The target is a thioredoxin-dependent peroxiredoxin from Actinomycetota.

Target sequence: MPVIGEIATKFTLPGIDKGERRDYTLDEFLGRKVVLAFYPGDNTPGCTRQLCSYRDAFADLSSLDAVVLGISAQDIESHKGFAEKNGFEFPLLTDGDLKVAKEYGAKGPLGIKRSLFILDREGRVTYRHVAALVGVTYKGAETLTAELSKID

Starting binder: DPARYEFRRSDERRIRRLLRYYLREMREGEEYSYRVLLISVAEEMARRFLREHGEEAYGEVEKFERELLRMIRRILREVEREMRRQ

Predicted structure:
């Protein structure tokens, strides 16, 4: 599990953003601030509230030069439906075998535990929170904005 | 206090039933909505914990979720044993 001050574990995952499907490699975002939002599953109430919070703050997150990557185990078709239903305009990535979640310490018996990692422009972890199970008190956009503002 | 919050037998039975369906679907290699239902039930239980204990419980809800995780792991082992005996 990446700890604060370490370079985040590298990965390449399939994903979708605004209907466009492609592979996403973490290192392609070097130079930008990155939010990795591991979430338990598409269409659950907590995940919907969390990602809607990021959607509503997207202009603020963009002005802080941040990229948001949502990560769950569901396939691209599920992500497409979830994003269209809720108007998400950031990528949703598929960790179908849960290998990336496991490397980040975000895997539990029900799949992905709600987890948040914020990376600086060099890919170093500056903030992390891993829920014990579902993370009913998810970290909203206010947490993202506060932590991203601490990064140059 | 998580130690004061006894898991309801009805919640434990519901989780056990859903875990049986979840394990069956995982064996078949299909992603299934029982995982979504389990996540939703766990969220409901954690939200109920927060309602019952107020704002002071925000620091304790992670302990509650760890105890819920322990229960889920115990039930998973029990269900896996049952399925092997069949």

All structures and outcomes here are computer predictions, with nothing measured in the lab.

## Mutant 1

What do p.Glu31Pro, p.Arg47Lys and p.Ile72Tyr do to the starting binder? Loop residue Glu31 has no lasting contact, Arg47 (helix 2) meets target Val136 near the like-charged Arg49, and Ile72 (helix 3) rests on target Pro109 and Leu110.

Prediction: The mutant ranks far lower, with no reliable binding position. Proline may strain the loop, or tyrosine crowd the interface.

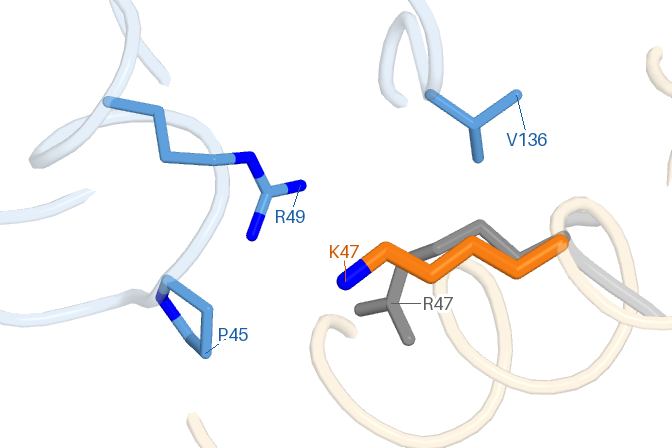
p.Arg47Lys near target Pro45, Arg49 and Val136, with the old side chain gray, the new one orange and target residues blue. The close-ups each come from a single predicted structure, whose polar contacts are dashed; a bond that most other predictions lack is treated as absent in the text.

## Mutant 2

How do p.Leu19Trp, p.Glu43Gln and p.Glu62Leu fare? Glu43 (helix 2) forms a salt bridge with target Arg114 and hydrogen-bonds to the target's Gly46 backbone. Leu19 (helix 1) grazes target Leu110, and Glu62 (helix 3) grazes target His129 and Ala132.

Prediction: A weaker binder is expected. The binder shifts, and Gln43 bonds to the target's Val134 backbone instead. Losing the salt bridge may contribute.

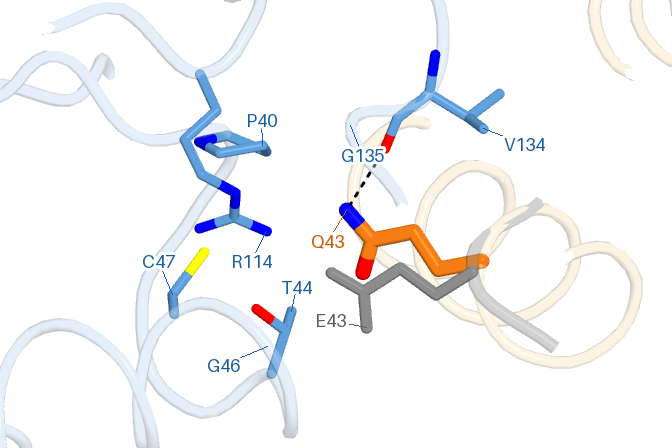
p.Glu43Gln near target Gly46, Arg114 and Val134.

## Mutant 3

What about p.Ala42Phe with p.Glu65Leu? Ala42 (helix 2) brushes target Leu133 and Val134, while Glu65 (helix 3) hydrogen-bonds to the target backbone from Leu133 to Val136.

Prediction: The effect is strongly negative, leaving no dependable complex. Leucine's side chain cannot hydrogen-bond, and phenylalanine may not fit.

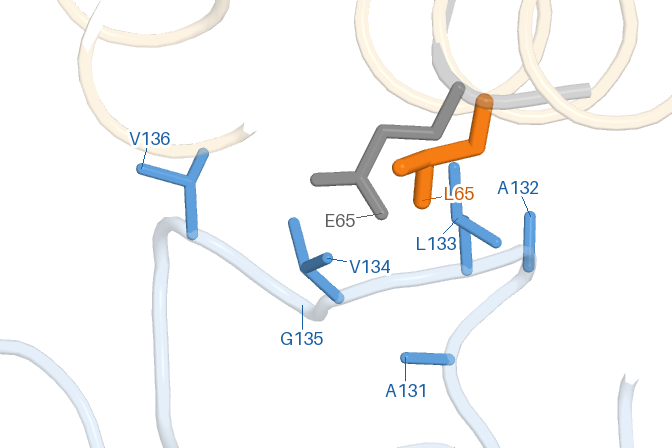
p.Glu65Leu, overlaid on the earlier pose, beside target Leu133 to Val136.

## Mutant 4

What follows from p.Arg47Gln and p.Leu76Asp? Arg47 lies near target Arg49 and Val136, and Leu76 (helix 3) just reaches target Pro109.

Prediction: The pair is very damaging, and placement becomes uncertain. Glutamine should ease the charge repulsion, so a charge at the formerly hydrophobic position 76 may be the problem.

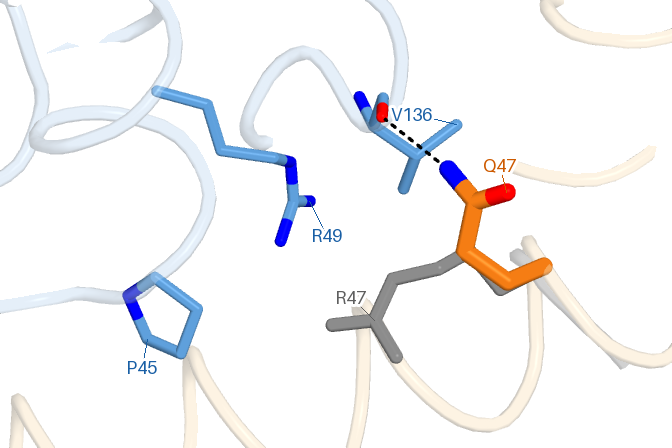
p.Arg47Gln near target Pro45, Arg49 and Val136.

## Mutant 5

How does the binder take p.Arg35Gln, p.Ala46Met and p.Arg66Tyr? On helix 2, Arg35 bonds to the target's Pro40 backbone and leans on its Leu110, while Ala46 meets target Val136. Arg66 (helix 3) contacts target Ala132.

Prediction: It ranks much lower and finds no clear position. Methionine may be too bulky against target Val136, though any of the three could be responsible.

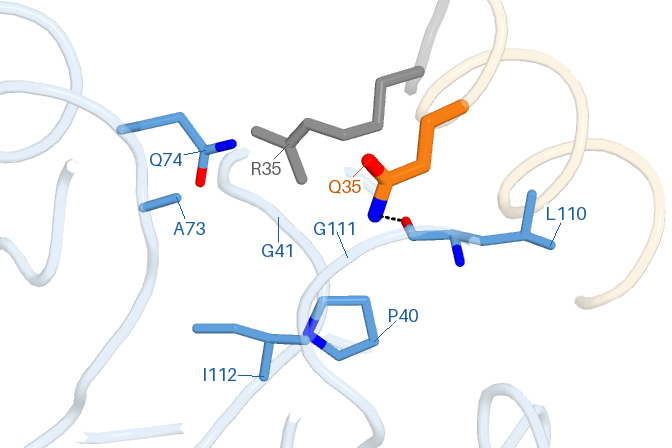
p.Arg35Gln near target Pro40 and Leu110.

## Mutant 6

What happens with p.Glu31Gln and p.Arg35Ala? Glu31 holds no contact, whereas Arg35 engages target Pro40 and Leu110.

Prediction: Both are tolerated, without a gain to keep. Ala35 only skims target Leu110, and binder Tyr22 picks up a bond to the target's Pro109 backbone. The arginine appears dispensable.

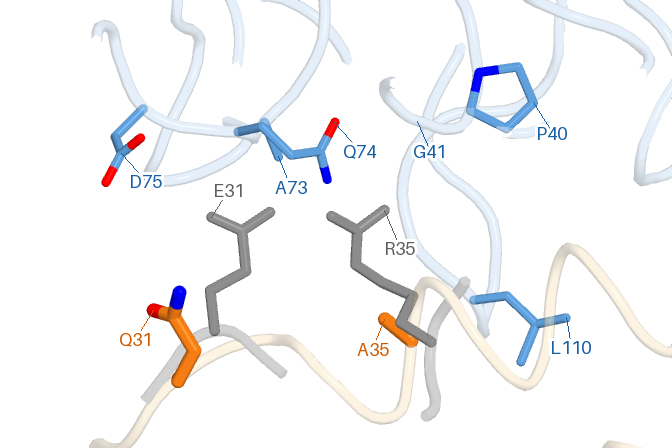
p.Arg35Ala and p.Glu31Gln, with target Pro40 and Leu110.

## Mutant 7

What of p.Ala46Met with p.Glu62Arg? Ala46 sits against target Val136, and Glu62 lightly contacts target His129 and Ala132.

Prediction: A far weaker binder is expected, with no settled pose. Methionine at 46 is again a suspect, but so is the charge reversal.

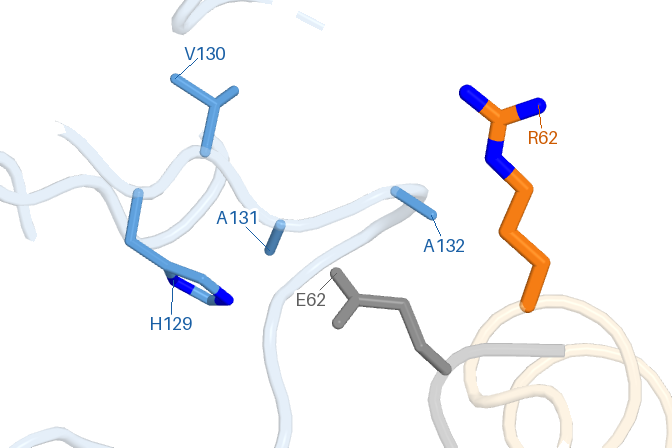
p.Glu62Arg near target His129 and Ala132.

## Mutant 8

How do p.Ala46Ser and p.Glu65Lys compare? Ala46 touches target Val136, and Glu65 bonds along the backbone of that same loop.

Prediction: They are very harmful, and docking is unreliable. Lysine cannot accept hydrogen bonds from backbone amides, and polar serine may suit a valine neighbor poorly.

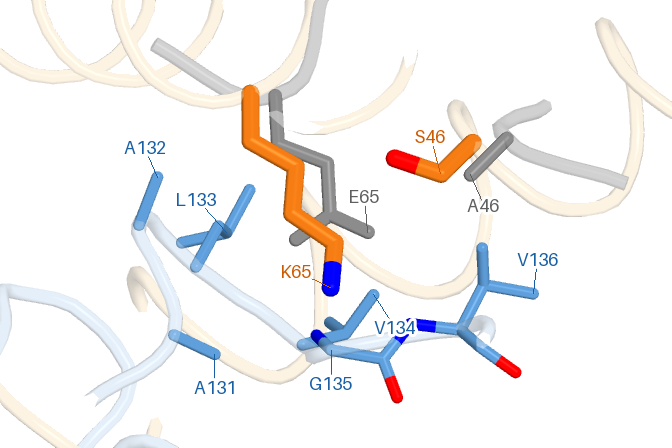
p.Glu65Lys and p.Ala46Ser, overlaid on the earlier pose, beside target Leu133 to Val136.

## Mutant 9

What do p.Tyr22Phe and p.Glu65Asp bring? Tyr22 (helix 1) grazes target Pro109 and Leu110, while Glu65 holds the target's Leu133 to Val136 backbone.

Prediction: The mutant ranks far lower, without a convincing complex. Aspartate keeps the charge but may be too short, and the lost tyrosine hydroxyl could also matter.

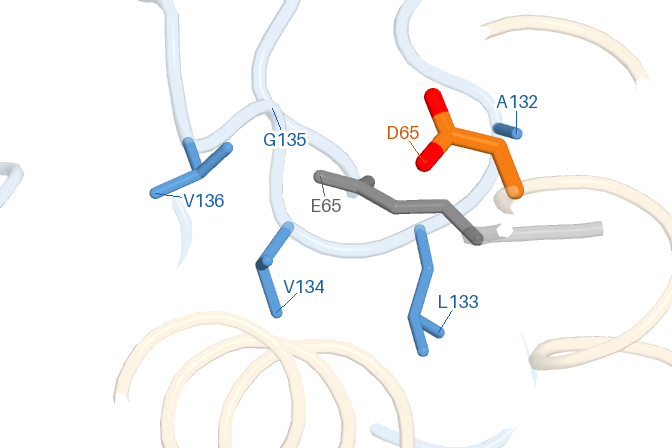
p.Glu65Asp, overlaid on the earlier pose, beside target Leu133 to Val136.

## Mutant 10

What is the effect of p.Tyr58Gln and p.Gly59Pro on helix 3? Tyr58 lies against target Thr137, and Gly59 has no regular partner.

Prediction: The pair is advantageous and is carried forward. Gln58 adds a hydrogen bond to target Thr137, while Pro59 may stiffen the binder locally. The pose shifts, bringing binder Ser40 onto target Pro45 and letting Glu43 bond to target Thr44. Neither substitution can be credited alone.

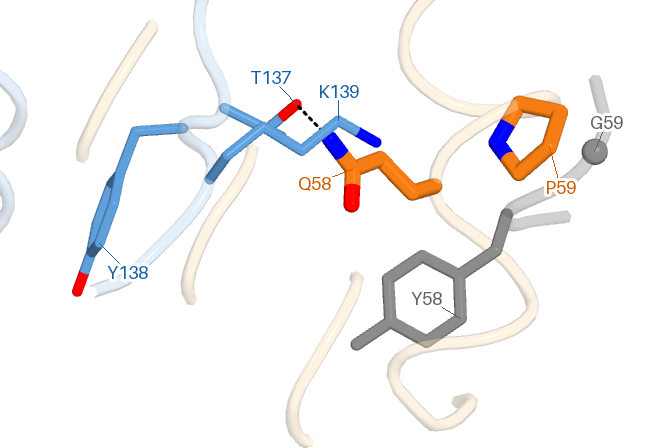
p.Tyr58Gln and p.Gly59Pro near target Thr137, Tyr138 and Lys139.

## Mutant 11

Starting from mutant 10, what do p.Arg35Ser, p.Val36Leu and p.Arg47Met do to helix 2? Arg35 now bonds to the backbone of target Pro40 and Leu110, Val36 brushes target Thr44, and Arg47 presses against target Arg49.

Prediction: A stronger binder is expected, and all three are kept. Met47 contacts target Pro45 and Arg49, plausibly replacing repulsion with nonpolar packing. Ser35 still meets target Leu110, now joined by binder Leu38 and Ile39, while Leu36 makes only glancing contacts.

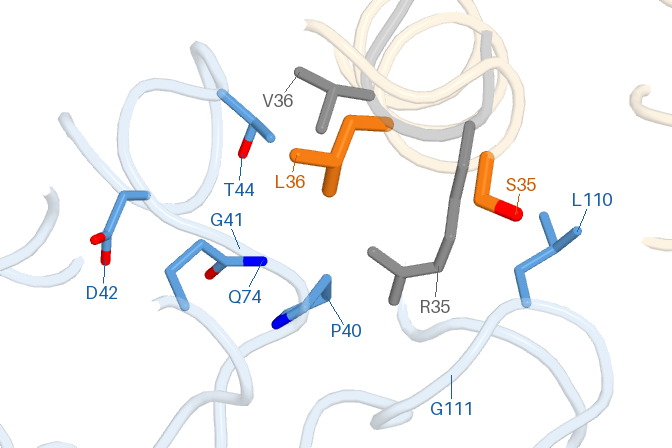
p.Arg35Ser and p.Val36Leu near target Pro40, Thr44 and Leu110.

## Mutant 12

How does mutant 11 respond to p.Glu60Ala and p.Glu65Asp? Glu60 (helix 3) skims target Ala132, Val136 and Thr137, and Glu65 bonds to the target backbone from Leu133 to Val136.

Prediction: The effect is negative. Ala60 loses touch, and Asp65 still contacts target Leu133 and Val136 but forms none of the backbone bonds. This suggests that reach matters as well as charge.

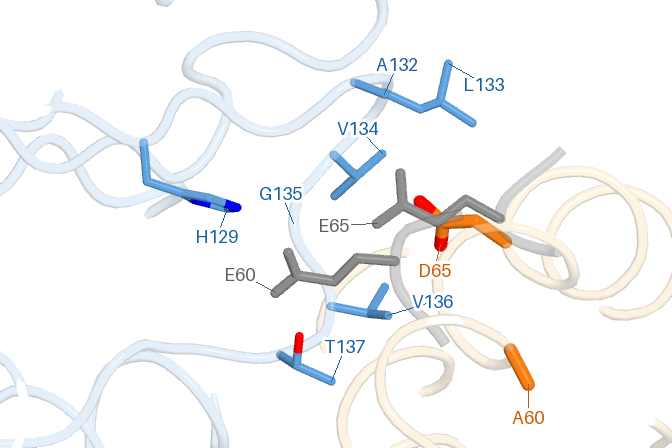
p.Glu65Asp and p.Glu60Ala near target Leu133 to Thr137.

## Mutant 13

What about p.Ile39His and p.Glu44Ile on helix 2? Ile39 nestles among target Pro40, Leu110 and Val134, and Glu44 rests on target Pro45.

Prediction: The combination is highly damaging, with no credible placement. Polar histidine probably suits that hydrophobic patch poorly, although Ile44 may share the blame.

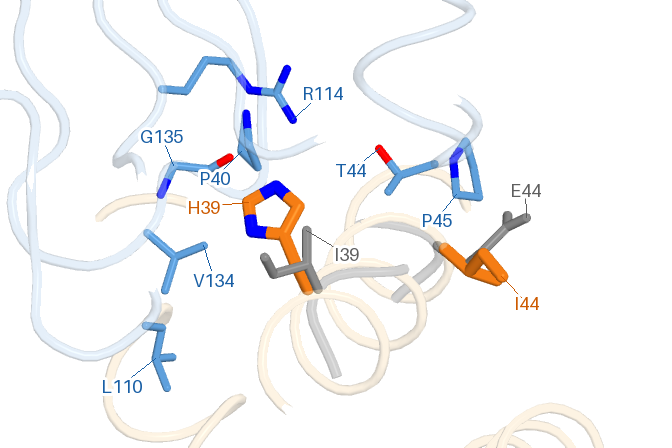
p.Ile39His and p.Glu44Ile near target Pro40, Pro45, Leu110 and Val134.

## Mutant 14

What comes of p.Leu36Phe and p.Leu38Ile? Leu36 lies loosely near target Pro40, Thr44 and Gln74, while Leu38 contacts target Leu110.

Prediction: They are helpful, making this the best design so far. Phe36 settles on target Asn43 and Thr44, while Ile38 eases off target Leu110. Binder Ile39 gains target Thr44 and Ala42 gains target Val136, so helix 2 may sit more snugly.

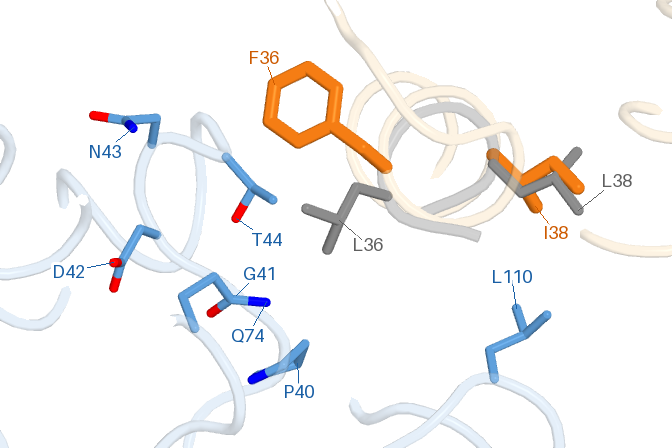
p.Leu36Phe and p.Leu38Ile near target Asn43, Thr44 and Leu110.

## Mutant 15

How does mutant 14 fare with p.Glu43Gln and p.Glu44Val? Glu43 bonds to target Thr44 and Gly46, touches its Val136 and pairs with its Arg114. Glu44 meets target Pro45.

Prediction: It ranks far lower. Val44 keeps its contact and Gln43 keeps both hydrogen bonds, but the salt bridge and Val136 contact disappear. The missing charge at 43 is a likely cause.

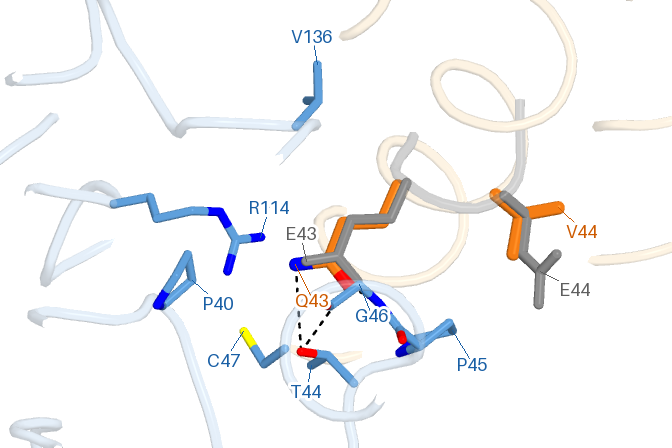
p.Glu43Gln and p.Glu44Val near target Thr44, Pro45, Gly46 and Arg114.

## Mutant 16

What do p.Glu43Tyr, p.Val61Ser and p.Glu65Tyr do together? Glu43 pairs with target Arg114, Val61 (helix 3) rests on target Thr137, and Glu65 bonds to the target backbone from Val134 to Val136.

Prediction: A much weaker binder is expected, with no trustworthy pose. Bulky, neutral tyrosines probably cannot stand in for the two carboxylates.

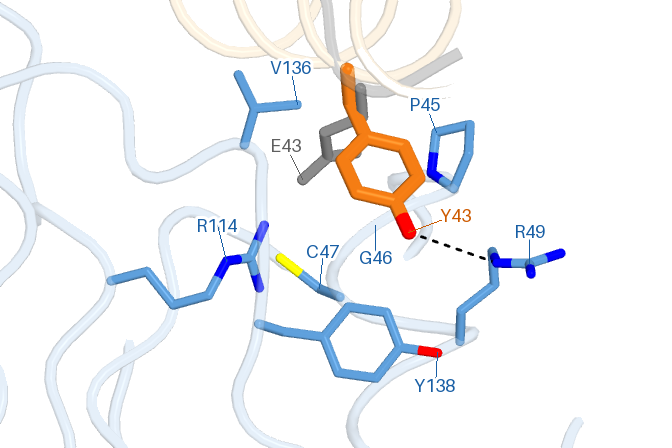
p.Glu43Tyr near target Gly46, Arg114 and Val136.

## Mutant 17

What happens with p.Glu31Gln and p.Phe36Leu? Glu31 has no stable target partner, and Phe36 covers target Asn43 and Thr44.

Prediction: The pair is harmless but not adopted. Leu36 makes looser contacts and Ile39 loses target Thr44, yet the ranking hardly moves. The aromatic ring alone therefore may not explain mutant 14's gain.

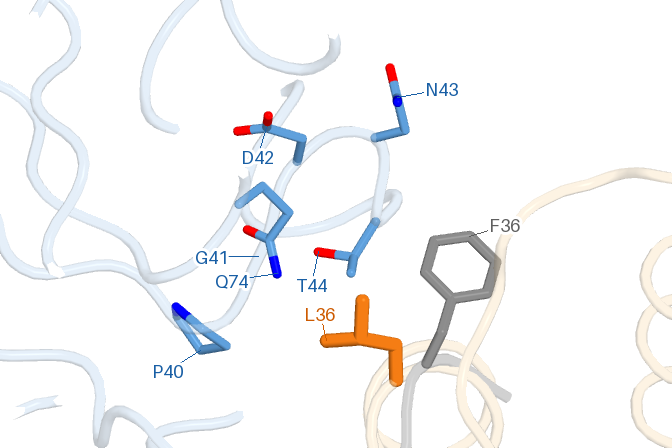
p.Phe36Leu near target Pro40, Asn43 and Thr44.

## What the predictions favor

Mutant 14 is the best overall, ranking far above the start with a confidently modelled interface. It carries p.Arg35Ser, p.Val36Phe, p.Leu38Ile, p.Arg47Met, p.Tyr58Gln and p.Gly59Pro.

Final binder: DPARYEFRRSDERRIRRLLRYYLREMREGEEYSYSFLIISVAEEMAMRFLREHGEEAQPEVEKFERELLRMIRRILREVEREMRRQ

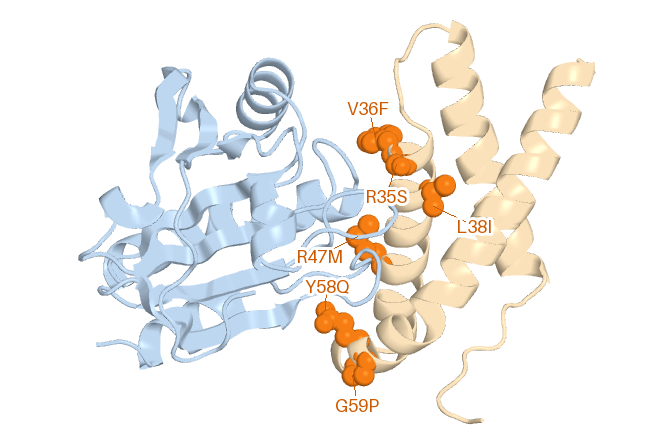
The final complex, with the target pale blue, the binder pale orange and side chains changed from the start as orange spheres.

Because substitutions always came in groups, preferences at single positions are inferences. The predictions favor two binder glutamates: Glu43 to pair with target Arg114, and Glu65 to reach the target's Val134 to Val136 backbone. Every mutant replacing either ranks lower.

Around them, the favored binder has hydrophobic Ile39 among target Pro40, Leu110 and Val134, small alanines at 42 and 46 against target Val136, and uncharged Met47 by target Pro45 and Arg49. Gln58, alongside Pro59, offers hydrogen bonding near target Thr137. Position 35 can be small, and 36 takes leucine or phenylalanine.

The changes to avoid are neutralizing Glu43, shortening Glu65 or removing its negative charge, making position 39 polar, and enlarging the alanines at 42 and 46.